The target is an IS110 family transposase from Eggerthellaceae, or possibly one domain of it. The site spans helices, loops and strands, mixing positively charged side chains with hydrophobic patches.

The target sequence is: MNKVDIAPFEVFCGIDVGKTSNHIVALDRYDDKPLINRKVPQEEAEIRAALEEAGDFGLALVIVDQFGAFGRLVVGVAKSMDIPVAHMSPRRFRQVAETYGEDKFDEKDAYILADASRTTPRNIEFVGNRAESMAEIKVLSSRRDDIVEE

The starting design, an 84-residue minibinder, is: LYYEVDVDDVILSDGKLFVFAYVYEIDPDDPDGEDTPYYPMAFVYDVTDPKAPKFLGALRVTLEIMARAGEKEVLEAILEALNQ

Predicted complex (target, then binder):
Amino acid sequence: MNKVDIAPFEVFCGIDVGKTSNHIVALDRYDDKPLINRKVPQEEAEIRAALEEAGDFGLALVIVDQFGAFGRLVVGVAKSMDIPVAHMSPRRFRQVAETYGEDKFDEKDAYILADASRTTPRNIEFVGNRAESMAEIKVLSSRRDDIVEE
Amino acid sequence: LYYEVDVDDVILSDGKLFVFAYVYEIDPDDPDGEDTPYYPMAFVYDVTDPKAPKFLGALRVTLEIMARAGEKEVLEAILEALNQ
């Protein structure tokens, strides 16, 4: 099984990464009402404070759908706190989001990340083992011959 | 099979352009399948002459590497791997 085992986790933190801030929705296993639902500036201290609050409710898992220039801070902070990080591919997120209706509101994407992960763990994959990430860069180019695009 | 691509980040460093992306292997008979495989990848171009970019290669990376893509150490390791 190459997907996340969510059985240990009690708090599911969906993080919608943005340019100036992140939106964080923390859900427990069962309730629809979030434990945390707020916008957090792209600042290490603010991100750390929010994740500490999530950890006070139980063992937390952080879920993101992109890294990019703006997601690296939140992921880096989570990893520095030994909070596991999982990823939902952007394509998978778009498919799942269709089941949540068409309403637009600030926390929707973060809520979807948290809720879809706690209900259907095959949607997500752990972000690596921190200790061996550089060793995993090894040449994998043998699989690239039909993927090249300019 | 055919491929779709979602770009995660584009980084310019020392005359090299790094495109970090998710590449999806789409089965045309089941394009919305829940088990569609995807691969994080880095595509690298030499853009020392911006009018004449040269593709240097591509390699699979990990989600951890995607999360660290902005770090100089990661970019240098990618370049080293492409030169082998």

Every structure and binding outcome here comes from computation rather than experiment. Each mutant is made from, and compared with, the best design so far, called the reference. Replacements are always in the binder.

Does the E34Y, Y38L, L63Y, A67Q mutant show enhanced predicted affinity over the starting design? No, it is comparable, so the start remains the reference. In the binder's first helix, Y63 adds a hydrogen bond to target H87 and contact with F67, while Q67 moves to target R72 and V75. But the pose shifts, costing the salt bridges to target R122 and K79 and binder Y22's hydrogen bond to H87. Gains and losses seem to cancel.

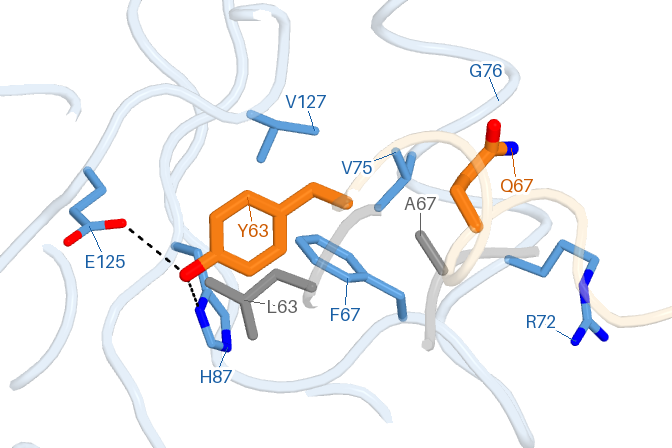
L63Y and A67Q near target F67, R72, V75 and H87, with old side chains gray, new ones orange and target residues blue. In every panel, a dashed line is a polar contact in that particular model; the text goes by what most predictions agree on, which may be fewer bonds.

Is the R68I, G70P mutant predicted to bind worse than the reference? No, they're comparable, and neither replacement is kept. Binder R68 only grazes the target, whereas isoleucine rests against target R130, and the loop proline settles on target R72. Binder D9 loses its hydrogen bond to the backbone of target A69, which may offset the added packing.

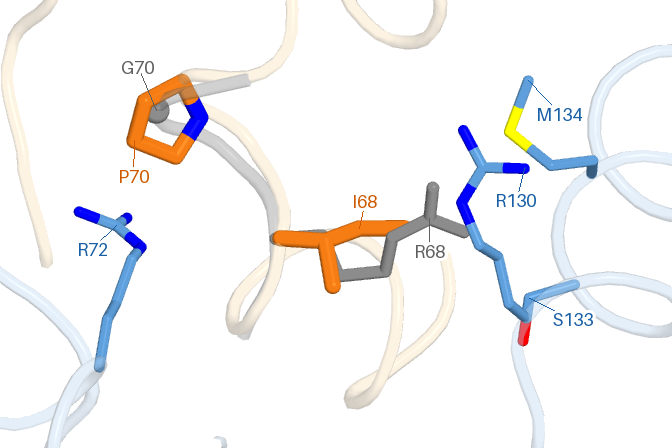
R68I and G70P beside target R72, R130, S133 and M134.

What do Y22Q, Y24F, D32V and E64Q do to predicted affinity? They lower it sharply, and the reference stands. The mutant cannot be placed reliably, so we have only the old contacts to go on. On the binder's second strand, Y22 hydrogen-bonds to target H87 and Y24 to the backbone of target R91, while binder E64 pairs with target K79. Removing a ring, a hydroxyl and charges together may strip away too much support.

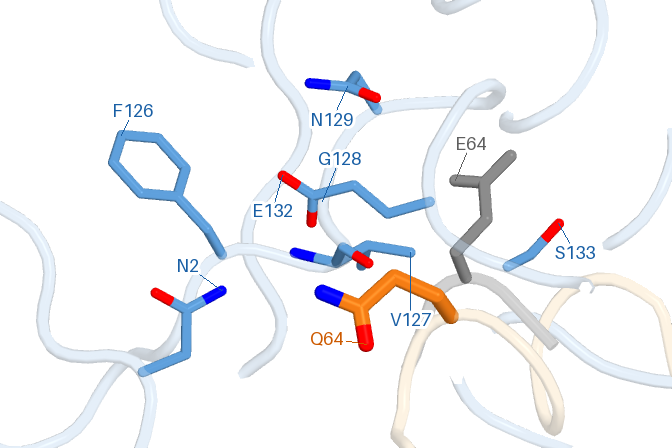
E64Q beside target V127, G128, N129 and S133.

Does the D9S, I26Y mutant show enhanced computed affinity? No, it is diminished, and the mutant is dropped. Serine, short and neutral, loses the first-strand aspartate's salt bridge to target R72 and its hydrogen bond to A69. Binder Y26 lies against target R91 as isoleucine did, but binder P31 loses its backbone bond to that arginine. Either replacement could be responsible.

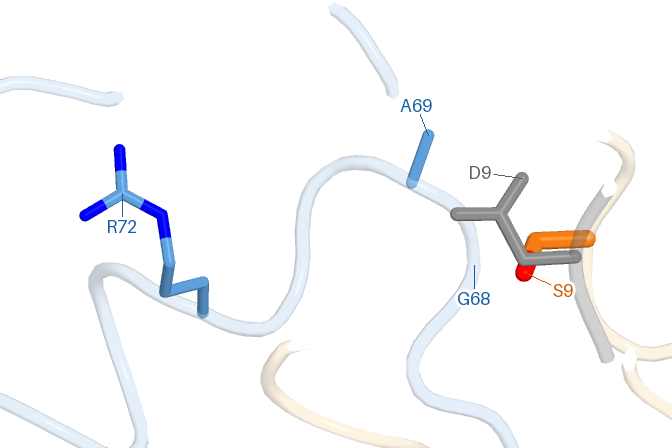
D9S beside target G68, A69 and R72.

Is the E73R, A81V mutant expected to bind worse? No, it is about level with the reference, which stays. These second-helix positions give up a contact with target M134 and a glancing one with I137. That even a charge reversal passes suggests they contribute little in this pose.

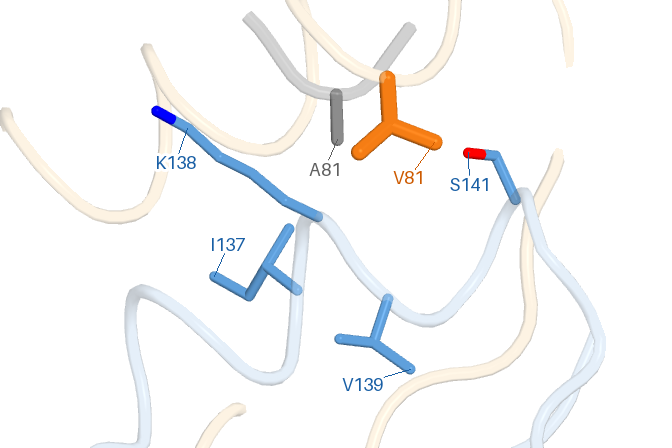
A81V near target I137, K138, V139 and S141.

What do D6S, P31S, E64I and M66W do to modelled affinity? They lower it greatly, leaving no dependable pose, and are discarded. Binder D6 and E64 had supplied salt bridges to target R94 and K79, which serine and isoleucine cannot make. Tryptophan may also be too bulky where the flexible methionine met target F67.

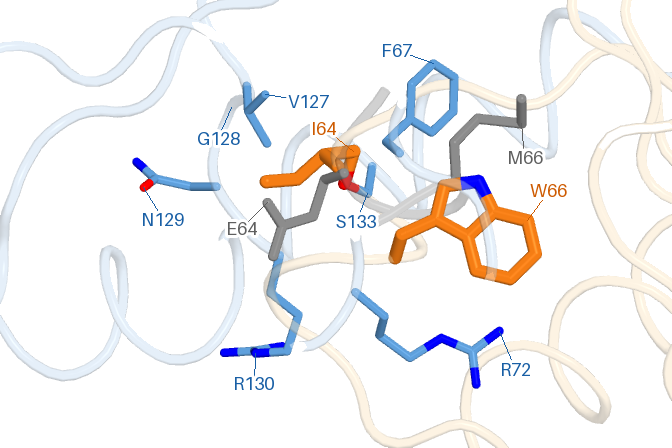
E64I and M66W near target F67, V127, R130 and S133.

Does the L63V, A69Y mutant improve on the reference's predicted affinity? No, it falls far short and is set aside. Binder L63 lay against target H87 and V127, and A69, in a loop, just brushed target R72. Valine is shorter and less suited to a helix, and tyrosine needs much more room than alanine, but with no trustworthy pose both explanations are conjecture.

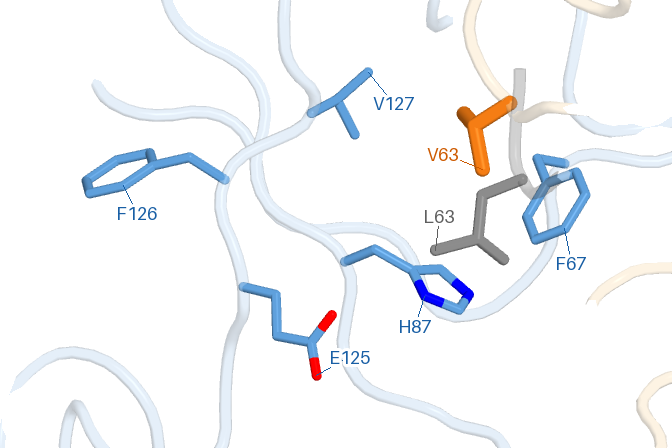
L63V among target F67, H87 and V127.

Is the E4D, A58Y, A67Q, A69E mutant worse in predicted binding? Yes, far worse, with its placement uncertain, so the reference holds. Shortening binder E4 may strain its salt bridge to target R91, and a tyrosine on the fourth strand may crowd the region around target R144. A67Q was tolerated earlier, making it a weaker suspect.

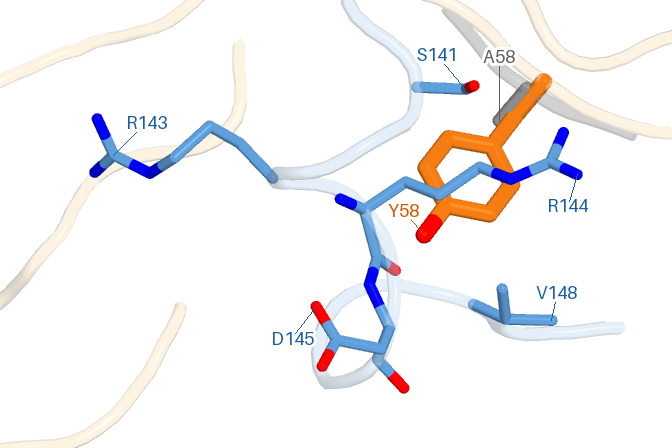
A58Y, with the mutant laid onto the earlier design's pose, near target S141, R143 and R144.

What do Y3H, P31A, E64I and L82I do to computed affinity? Nothing meaningful, and the reference is unchanged. Binder H3 loses touch with target I147, while I82 gains a backbone bond to target R144. Binder A31 keeps the bond to target R91, which needs only backbone. Binder I64 gives up the salt bridge to target K79 but still lies along V127 to R130, so that bridge appears dispensable here.

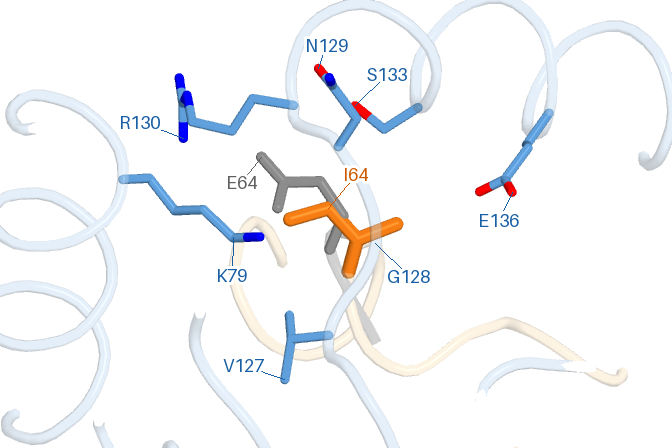
E64I near target K79, V127, G128, N129, R130 and S133.

Does the E4D, D6L, D8S, E73I mutant show enhanced predicted affinity? No, it is greatly diminished, and the mutant, which finds no convincing pose, is dropped. In the reference's first strand, E4 and D6 pair with target R91 and R94, and D8 bonds to the backbone of target F67 and G68. Disturbing this whole acidic row probably spoils the match to a positive surface.

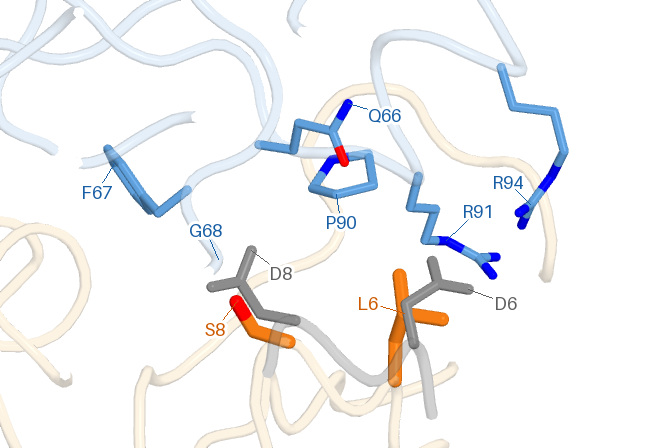
D8S and D6L opposite target F67, G68, P90 and R94.

Is the E34P, G57M, A58V, I65L mutant predicted to bind worse? No, it's better, and it becomes the reference. On the binder's fourth strand, M57 reaches target S142, and V58 forms backbone hydrogen bonds with target L140 and S141, pairing strand with strand. Methionine and valine favor strands more than glycine and alanine do, which may explain this. Binder L65 also adds contact with target M134, while P34 gives up the salt bridge to target R122. The credit belongs to the set.

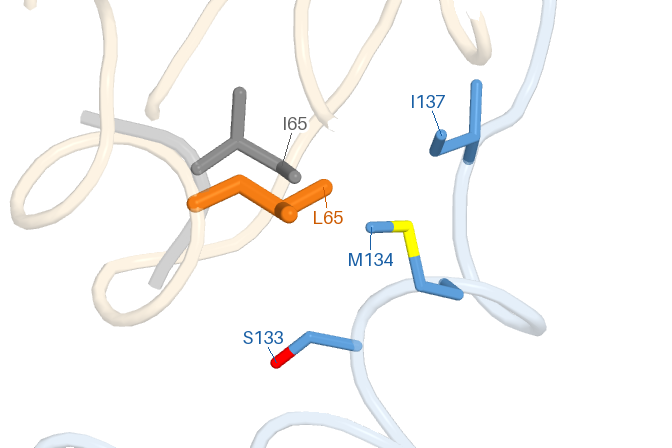
I65L beside target S133, M134 and I137.

What do Y24F, D32Y, M41I and E73R do to predicted affinity? They lower it steeply, and none is kept. Binder F24 still touches target S89 and R91 but lacks the hydroxyl that bonded to the R91 backbone. Binder I41 retreats from target L140, and new loop bonds to target R92 evidently fail to compensate. Y24F has now featured in two large losses, which implicates the hydroxyl without isolating it.

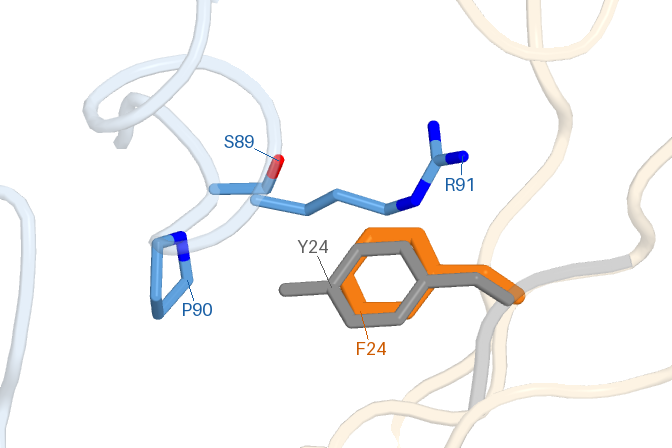
Y24F beside target S89, P90 and R91.

Does the F55Y, L56F, V58I, A69K mutant show enhanced modelled affinity? No, it is comparable, and the reference stays. Binder positions 56 and 58 keep their backbone bonds to target R143, L140 and S141, as we might expect when the main chain does the pairing. Binder Y55 only skims the target, and K69 trades a bond to target R72 for one to G68.

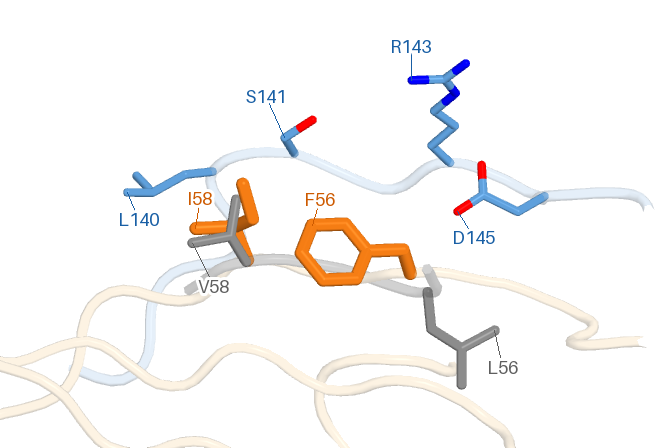
V58I and L56F along target L140, S141 and R143.

Is the D6E, R68F mutant worse in computed binding? No, it's better, and both replacements go forward. Binder E6 preserves the contact with target P90 and the salt bridge to R94. Binder R68 had put a positive charge next to target R130; phenylalanine removes it and spreads across target R72, V75, G76 and K79, while binder E71 now pairs with R130. Less repulsion and more packing are the likely causes, though R68F is not tested alone.

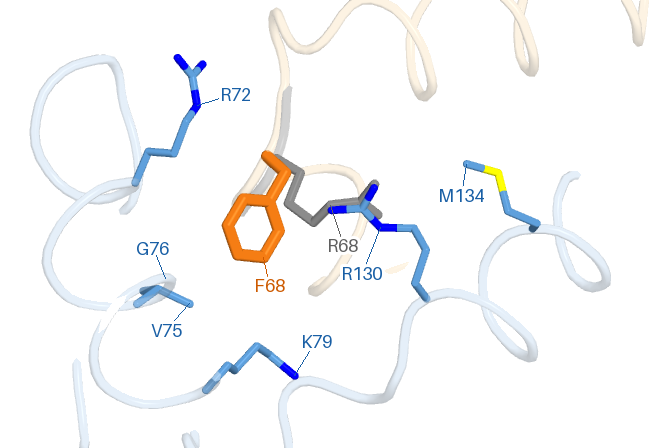
R68F among target R72, V75, G76, K79 and R130.

What do Y38W, E64H, A69V and E71R do to expected affinity? They lower it greatly, so the reference holds. Binder W38 loses tyrosine's hydrogen bond to target H87. Binder H64 bonds to the target backbone, but the salt bridges from binder E64, E71 and E73 to target R130 all vanish, as does the one to K79. Losing the acidic cluster around R130 may cost much more than changing E64 did in the earlier, tolerated mutant.

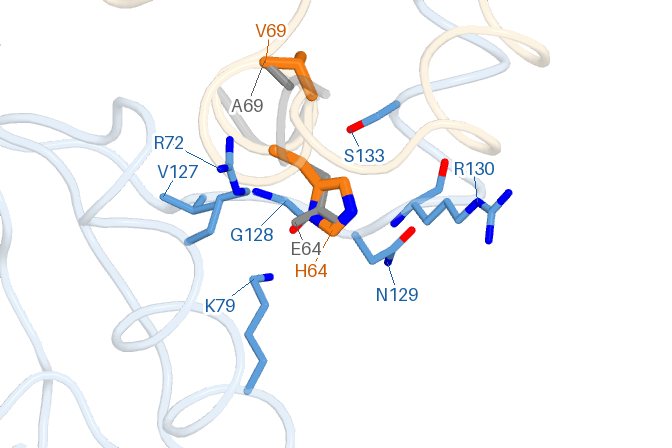
E64H and A69V near target R72, K79, G128 and R130.

Does the D8N, I26L, F55Y, L59A mutant show enhanced predicted affinity? Yes, and it becomes the reference. Binder Y55 hydrogen-bonds to both the side chain and backbone of target S141, and binder D32 gains a salt bridge to target R91, which binder L26 still touches. These gains seem to outweigh looser contacts at binder N8 and A59. F55Y made no such bonds in its earlier mutant, so any benefit appears to depend on its companions.

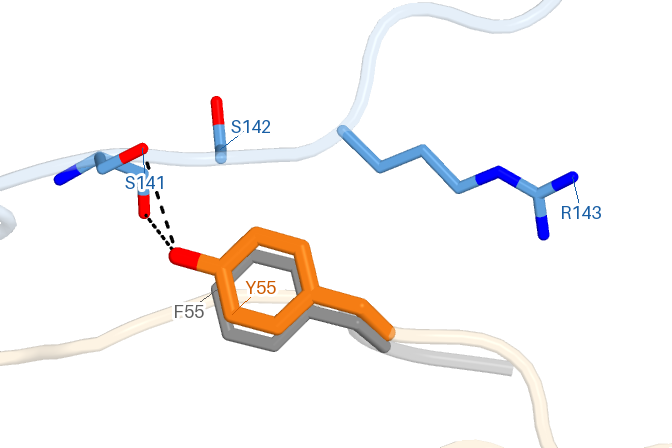
F55Y beside target S141, S142 and R143.

Is the L63P, F68M, A77Q, L82R mutant predicted to bind worse? Yes, much worse, and it is discarded. Binder P63 loses contact with target H87, and proline may also distort the first helix. Binder M68 gives up the ring's broad contact with the target helix, and Q77 leaves target M134, so packing thins in several places at once.

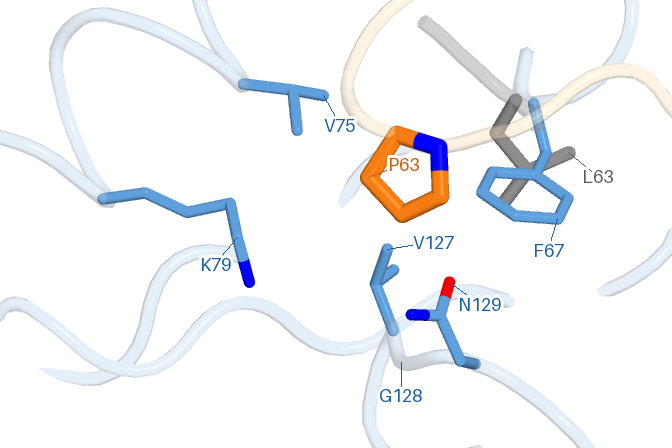
L63P, with the old binder laid onto the new pose, near target F67, V75 and V127.

The best design overall carries D6E, D8N, I26L, E34P, F55Y, G57M, A58V, L59A, I65L and R68F. It is predicted to bind far better than the start, with a confidently modelled interface.

Its sequence is: LYYEVEVNDVILSDGKLFVFAYVYELDPDDPDGPDTPYYPMAFVYDVTDPKAPKYLMVARVTLELMAFAGEKEVLEAILEALNQ

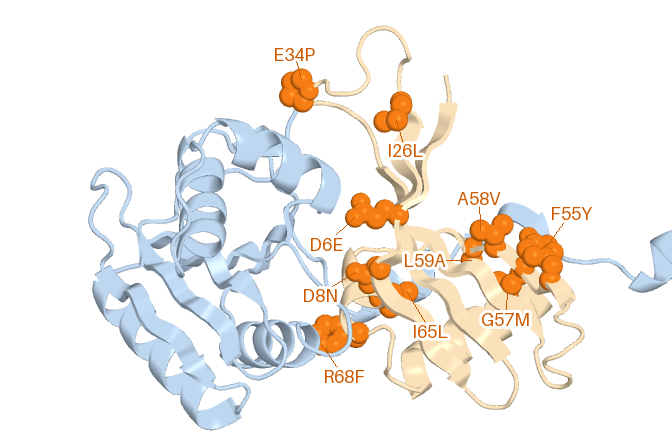
The whole final complex, with the target pale blue, the binder pale orange and side chains that differ from the start as orange spheres.

What, then, does this target want from a binder? The predictions favor acidic side chains facing its positive ones: binder E4 and D32 at target R91, an aspartate or glutamate at binder position 6 for target R94, and binder E64, E71 and E73 around target R130. They also favor tyrosines at binder positions 22 and 24, which combine packing with hydrogen bonds to target H87 and the R91 backbone.

In the binder's first helix, they favor hydrophobic residues: leucine at 63 against target F67, H87 and V127, leucine at 65 against target M134 and I137, and phenylalanine at 68 against the target helix around V75. The binder's fourth strand does best paired with target K138 to R143, with methionine at 57, valine or isoleucine at 58, and a tyrosine at 55 where it can reach target S141.

Because the replacements came in groups, the warnings are inferences too. The predictions disfavor removing several acids together, putting positive charge beside target R130, dropping binder Y24's hydroxyl, and placing valine or proline at binder position 63.